# Editing an antibody Fv against a VOC domain-containing protein

The target was a VOC domain-containing protein from Actinomycetes: MDIKLSQCFIAVDDHEAALGFYRDALGLEVRNDVGFEGMRWVTLGSPTQPEVEVVLEPPVADPGATDADRQAAAELLAKGLLRAVNFRTADCDATFEQIRASGADVLQEPMDQPYGVRDCAFRDPAGNMVRFAQPRK

Its site comprised two strands, their connecting loop and nearby surface, mixing acidic and hydrophobic side chains.

The starting antibody Fv was: VH: EVQLVQSGAEVKKPGSSVKVSCKASGYTFTDHYISWVRQAPGQGLEWMGVISTTYGITNYAQKFQGRVTITADESTSTAYMELSSLRSEDTAVYYCARERLKGSDDKEYWGQGTLVTVSS VL: NFMLTQPHSVSESPGKTVTISCTRSSGSSGRLYVQWYQQRPGSAPTTVIYENNKRPSGVPDRFSGSIDSSSNSASLTISGLKTEDEADYYCQSFDPFESGKVFGGGTKLTVL

Computed backbone of the complex, before any changes:
């Protein structure tokens, strides 16, 4: 069996605010942009990693969702409890300073972890946790 | 008010191409999607493709992939649909539509339609 | 690609209720997103239901939409039928993974 990851989805509540983080601060490229019924899906990818994509999706597109479901999803999203995304970086400290300079919300400054990486973390504009890990020897 | 005004009817020969224009007004052109839909006489609606006017990115129905090209010119607020290698089966009314965007009006807006007749 | 199947025609008397079905082909997965259009002869279509069950401004509340996940289908329901409701009705859906949209074959509503 030869399967490969092609796309992962991140819920966002404001696509333009999210693009300020993922496109402008992180340098990801927009590869697709589709709308339906006022909802939007924006596909992003790294210029150096053409085979993998991140899709910014509506947080609750399910037509069966109740108002209570929508409220609960909004609360979980704002708390960063819906998605976490990890990126690899060659230089965690330089990556951190560049993203911090964009005004992004810092969750964790660079630190060495017992499991062999140096990482940092930010909260995207929707509330998702986004981590950047530099492998250590 | 939002308006989409399409170019006039055309008569084309098989094997040729047609390019239909859709001039938009009454809203910010780069904040929306423009889709193209056709309807053969007495037949149903058939989705052809869409352009994100923000990024110029297009998505086409598989049936038309390789024959259809959708473009947009921000400076004139005009979208275009070009269909090549025309056949008699391509005789239809061609519509452009501005798709609804979150936080905008709660309906789509459609052009008046452009009849394209393909005959020898 | 997937297909959407609608009945070719439905009819009902003024004041009554009609339901038009829209069934997505088997083998499709994911959430069903459906929009409904009304088209009168010689006119462009207009949206009567978006996001499965919401009405645009100016659409009477006697128009309603629903989804039945167990049958992979959507329904347009028109209550209190009026002669002005006589038109063709189309469902439309899309799959965000395929980035394409599909119309149903259309349903002619006759108000007797």
């Amino acid at each position: 069996m030869d399967i490969k990851l092609s796309q992962c989805f991140i819920a966002v509540d404001d696509h333009e605010a999210a693009l300020g983080f993922y496109r402008d601060a992180l340098g990801l490229e927009v590869r697709n942009d589709v709308g339906f019924e006022g909802m939007r899906w924006v596909t992003l990818g790294s210029p150096t990693q053409p085979e993998v994509e991140v899709v910014l999706e509506p947080p609750v597109a399910d037509p069966g969702a109740t108002d209570a479901d929508r409220q609960a999803a909004a609360e979980l999203l704002a708390k960063g409890l819906l998605r976490a995304v990890n990126f690899r970086t060659a230089d965690c400290d330089a990556t951190f300073e560049q993203i911090r300079a964009s005004g992004a919300d810092v969750l964790q400054e660079p630190m060495d972890q017992p499991y062999g990486v140096r990482d940092c973390a930010f909260r995207d504009p929707a509330g998702n946790m986004v981590r950047f890990a530099q492998p250590r020897k | 008010e939002v308006q989409l005004v399409q170019s006039g009817a055309e008569v084309k020969k098989p094997g040729s191409s047609v390019k239909v224009s859709c001039k938009a007004s009454g809203y910010t052109f780069t904040d929306h999607y423009i889709s193209w839909v056709r309807q053969a006489p007495g037949q149903g609606l058939e989705w052809m493709g869409v352009i994100s006017t923000t990024y110029g990115i297009t998505n086409y129905a598989q049936k038309f992939q390789g024959r259809v090209t959708i473009t947009a010119d921000e400076s004139t607020s005009t979208a275009y649909m070009e269909l090549s290698s025309l056949r008699s089966e391509d005789t239809a009314v061609y519509y452009c539509a501005r798709e609804r965007l979150k936080g905008s009006d709660d309906k789509e807006y459609w052009g008046q339609g452009t009849l394209v007749t393909v005959s020898s | 690609n997937f297909m959407l199947t609608q009945p070719h025609s439905v009819s009902e008397s003024p004041g009554k209720t009609v339901t038009i079905s829209c069934t997505r082909s088997s083998g499709s997965s994911g959430r069903l997103y459906v929009q409904w259009y009304q088209q009168r002869p010689g006119s462009a279509p207009t949206t009567v239901i978006y996001e499965n069950n919401k009405r645009p401004s100016g659409v009477p509340d006697r128009f309603s939409g629903s989804i039945d996940s167990s049958s992979n289908s959507a329904s347009l329901t028109i209550s209190g039928l009026k002669t002005e409701d006589e038109a063709d009705y189309y469902c439309q859906s899309f799959d965000p993974f395929e980035s394409g949209k599909v119309f149903g074959g259309g349903t002619k509503l006759t108000v007797l």

Numbering is sequential along each chain. All structures and effects described here were computed from models of the interface, not measured.

## Heavy Y33R

Introduced into the starting design, heavy Y33R severely compromised predicted affinity. The tyrosine had hydrogen-bonded to target D33 and R40 and lain against V34 and G35. With arginine, the binder could not be placed reliably, perhaps because a positive charge beside target R40 had replaced a well-seated ring.

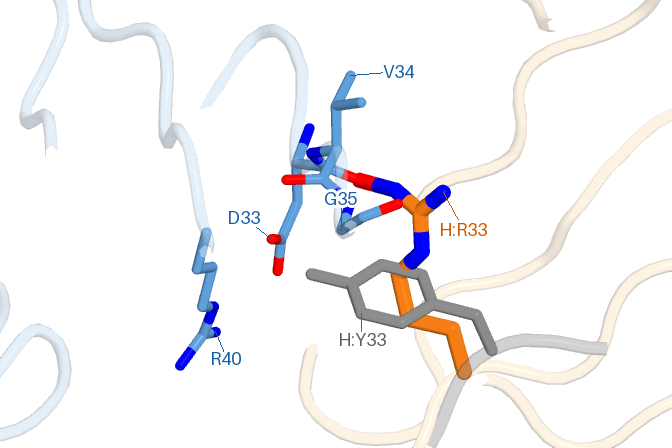
Heavy Y33R, with the old side chain gray, the new one orange, and target D33, V34, G35 and R40 blue. The close-ups each come from a single predicted structure, whose polar contacts are dashed; the text follows the consensus of the predictions, so the two can differ.

## Heavy N59T

The heavy N59T variant showed greatly reduced predicted binding. Asparagine had hydrogen-bonded to target N32. The shorter threonine may not have reached it, although the modelled complex was too uncertain to tell.

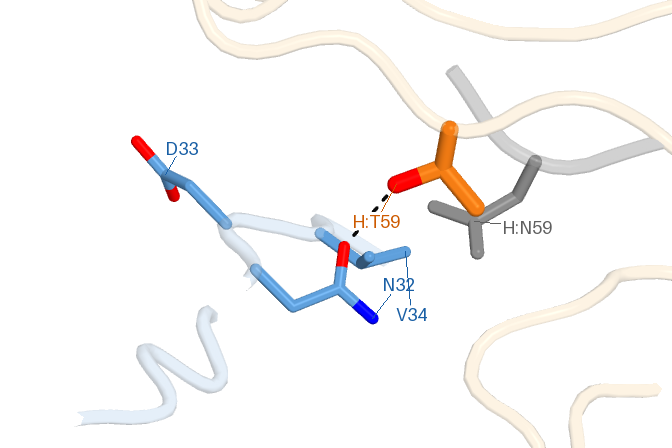
Heavy N59T beside target N32, D33 and V34.

## Heavy R100E

In the predictions, heavy R100E appeared neutral, and it was not kept. Hydrogen bonds to the backbone of target E37 and G38 disappeared. New contacts, from heavy L101 to target R40 and light Y50 to target E37, may have compensated.

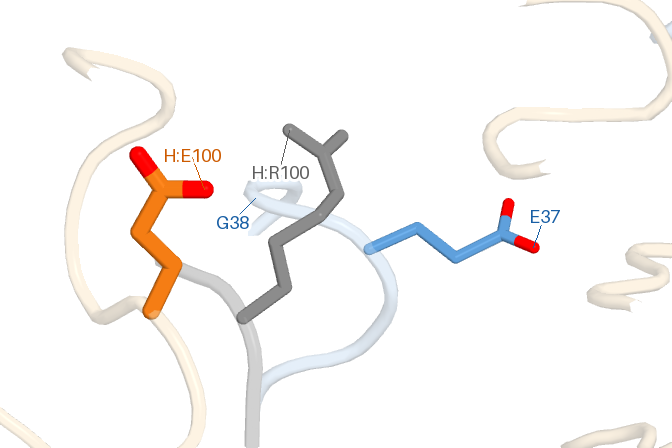
Heavy R100E beside target E37 and G38.

## Heavy I57N

The heavy I57N variant was a much weaker predicted binder than the starting design. Isoleucine had rested against target V30 and N32, whereas asparagine yielded no dependable complex. This patch probably preferred a nonpolar partner.

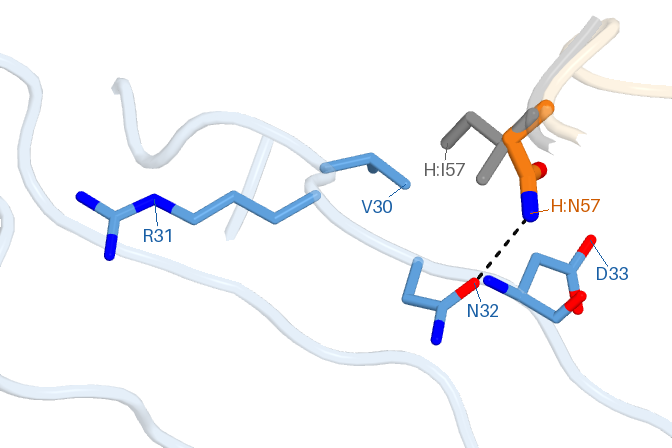
Heavy I57N beside target V30, R31, N32 and D33.

## Light P96Y

With light P96Y, the modelled interaction was favoured, and this became the best design so far. Proline had touched only target W41. Tyrosine kept that contact, reached target F9 and V55, and hydrogen-bonded to Q7 and T43. Its hydroxyl-tipped ring apparently suited a hydrophobic patch with polar neighbours.

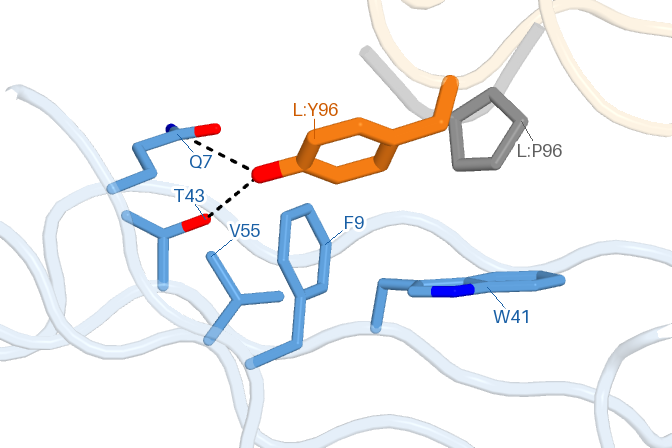
Light P96Y among target Q7, F9, W41, T43 and V55.

## Heavy Y55G + light N52D

Introduced together, heavy Y55G + light N52D lowered predicted affinity and were discarded. Glycine gave up tyrosine's hydrogen bond to target R23 and its packing against V30 and D33, while light D52 settled against target P63. Losing the ring was a plausible cause, but neither edit was tested alone.

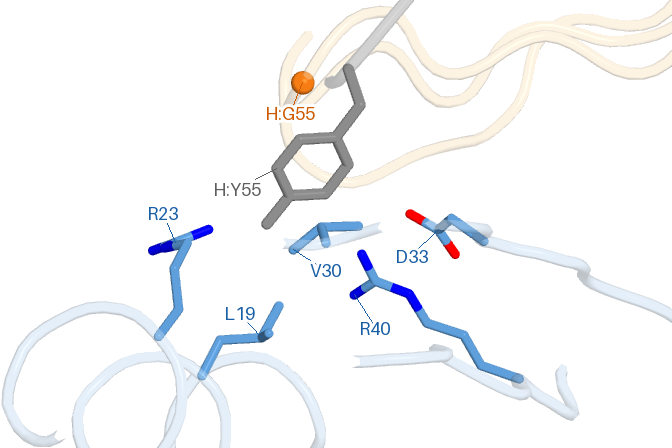
Heavy Y55G near target L19, R23, V30, D33 and R40.

## Light Y96K

The light Y96K variant showed reduced predicted binding, so tyrosine stayed. Lysine still met target F9 and W41 and formed a salt bridge with E57, but lost the V55 contact and both hydrogen bonds. The charge pair seemingly could not repay those losses.

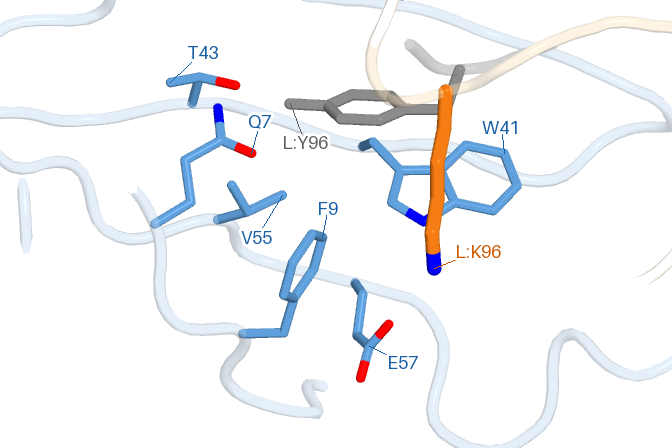
Light Y96K among target Q7, F9, W41, T43, V55 and E57.

## Heavy V50I + light G100S

Heavy V50I + light G100S appeared to boost computed binding greatly, and both edits were carried forward. Neither original residue had made a consistent target contact. Isoleucine, one carbon larger than valine, reached target V34 and F36, while serine only grazed F36. Heavy W47 also met target F36, although light Y33 left it, and light F94 gained target E37 and M39. Tighter hydrophobic packing probably helped, but the credit belonged to the pair.

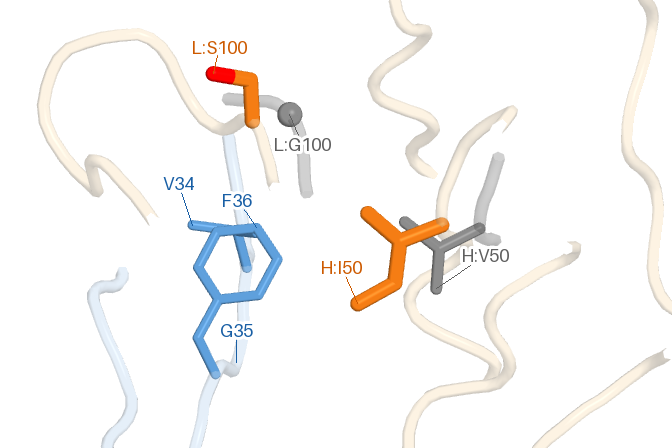
Heavy V50I + light G100S around target V34, G35 and F36.

## Heavy R100E in the new background

This time, the heavy R100E variant was a far weaker predicted binder than the best design so far. Arginine had by now added packing and a salt bridge with target E37 to its backbone hydrogen bonds. Glutamate lost them all, and heavy W47 and I50 parted from target F36. The once neutral edit probably cost more because arginine was now doing more.

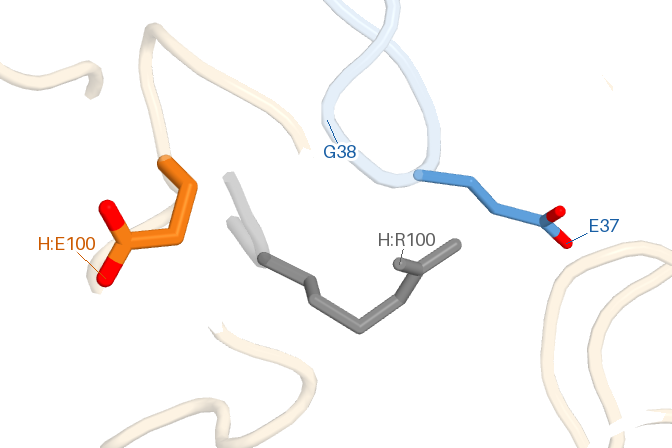
Heavy R100E in the new background, with target E37 and G38.

## Heavy Y33I

With heavy Y33I, the modelled interaction was strongly disfavoured. No reliable bound arrangement emerged, and isoleucine had no hydroxyl to offer target D33 and R40. Together with the arginine result, this suggested that the position needed tyrosine's combination of flat ring and polar tip.

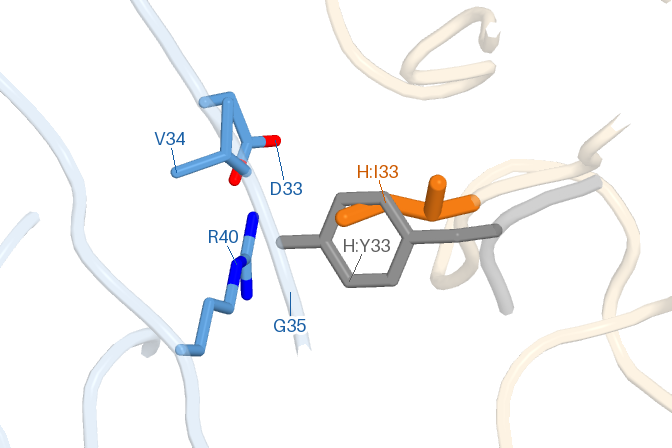
Heavy Y33I beside target D33, V34, G35 and R40.

## Heavy T54E

Introducing heavy T54E roughly conserved predicted affinity, and the edit was not kept. Threonine had only brushed the target. Glutamate formed salt bridges with target R23 and R40 but also approached the acidic E16 and D33, so attraction and repulsion may have cancelled.

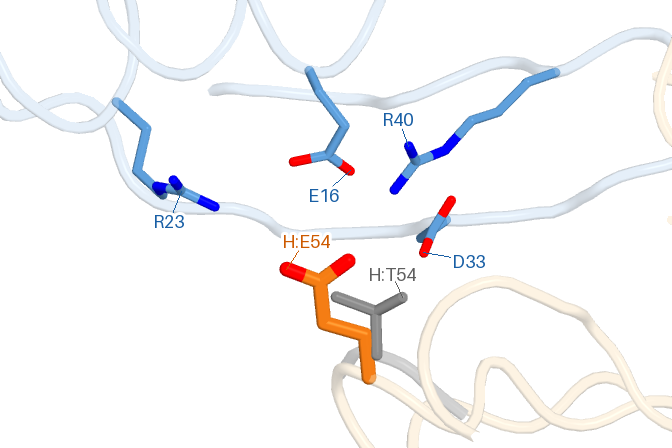
Heavy T54E among target E16, R23, D33 and R40.

## Light Y50L

The light Y50L variant showed essentially unchanged predicted binding and was set aside. This framework tyrosine had scarcely reached target E37, and leucine made no lasting contact, so there was probably little to lose.

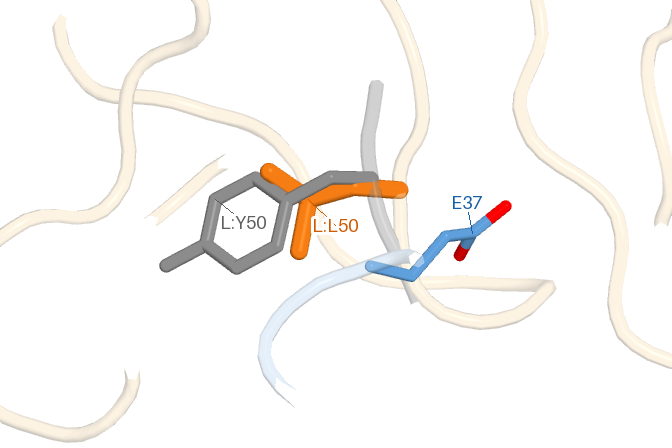
Light Y50L near target E37.

## Light S99Y

In the models, light S99Y appeared to boost binding, and it was carried forward. Serine had hydrogen-bonded to target N32 and touched V34. Tyrosine gave up that bond but spanned target V34 and W41. Elsewhere, heavy E99 gained contact with target F36, and light R31 exchanged its salt bridge to target D62 for a backbone hydrogen bond. Covering more hydrophobic surface likely outweighed the losses.

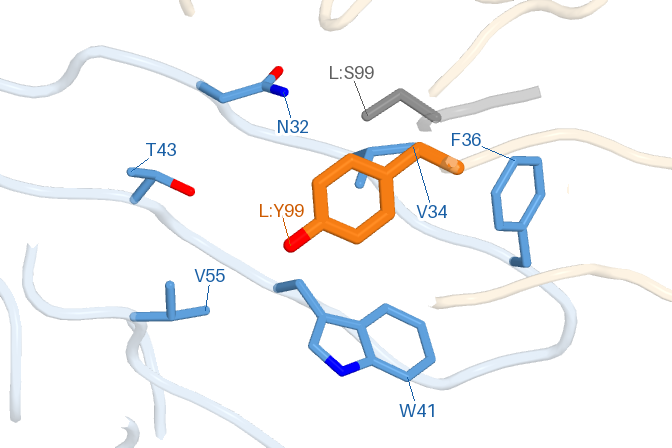
Light S99Y near target N32, V34, F36, W41, T43 and V55.

## Light K101Y

The light K101Y variant was a much weaker predicted binder than the best design so far. Both side chains lay against target F36, but tyrosine replaced lysine's salt bridge to target E37 with a hydrogen bond to its backbone. The positive charge may have mattered especially because the acidic heavy E99 and E108 also sat near that glutamate.

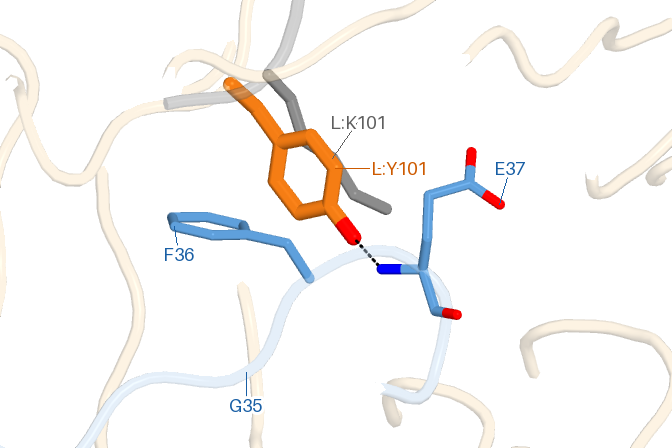
Light K101Y beside target G35, F36 and E37.

## Heavy S52N

With heavy S52N, the predicted interaction was strongly disfavoured. Direct contacts did not explain this, since both residues touched and hydrogen-bonded to target D33. The larger asparagine may have disturbed its neighbours: heavy Y55 shifted from target V30 and D33 to E16, and heavy N59 lost its bond to target N32.

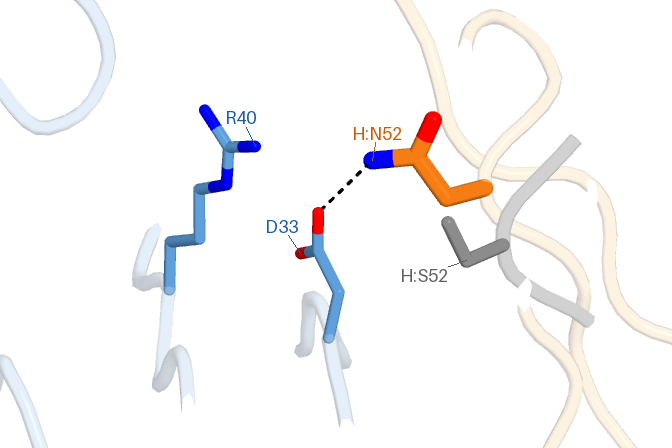
Heavy S52N beside target D33 and R40.

## The final design and the target's preferences

The best design overall combined heavy V50I with light P96Y + S99Y + G100S and was predicted to bind far better than the start.

Its sequence was: VH: EVQLVQSGAEVKKPGSSVKVSCKASGYTFTDHYISWVRQAPGQGLEWMGIISTTYGITNYAQKFQGRVTITADESTSTAYMELSSLRSEDTAVYYCARERLKGSDDKEYWGQGTLVTVSS VL: NFMLTQPHSVSESPGKTVTISCTRSSGSSGRLYVQWYQQRPGSAPTTVIYENNKRPSGVPDRFSGSIDSSSNSASLTISGLKTEDEADYYCQSFDYFEYSKVFGGGTKLTVL

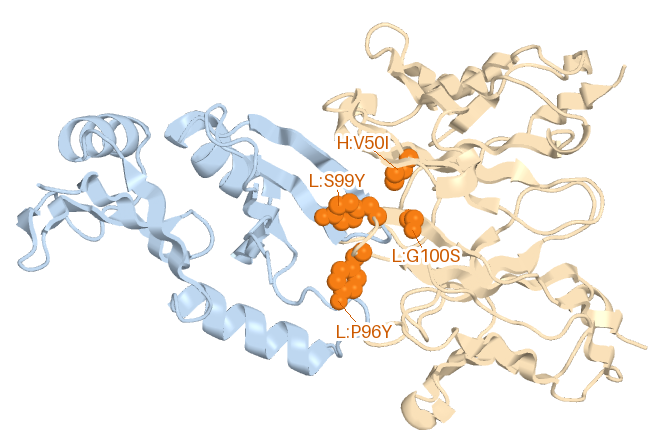
The final complex, with the target pale blue, the binder pale orange and side chains differing from the start as orange spheres.

Along target V30 to G35, the predictions favoured tyrosine at heavy 33, a small serine at heavy 52, nonpolar isoleucine at heavy 57, hydrogen-bonding asparagine at heavy 59 and probably tyrosine at heavy 55. Around target V34, F36 and W41, they favoured more hydrophobic coverage, supplied by tyrosines at light 96 and 99 and by heavy I50, tested only alongside light S100. At target E37, they favoured positive partners at heavy 100 and light 101.

The models argued against removing those charges, enlarging heavy 52 or trading interface tyrosines for charged or smaller residues. At the margins, heavy 54 and light 50 tolerated the edits tried but offered no predicted gain.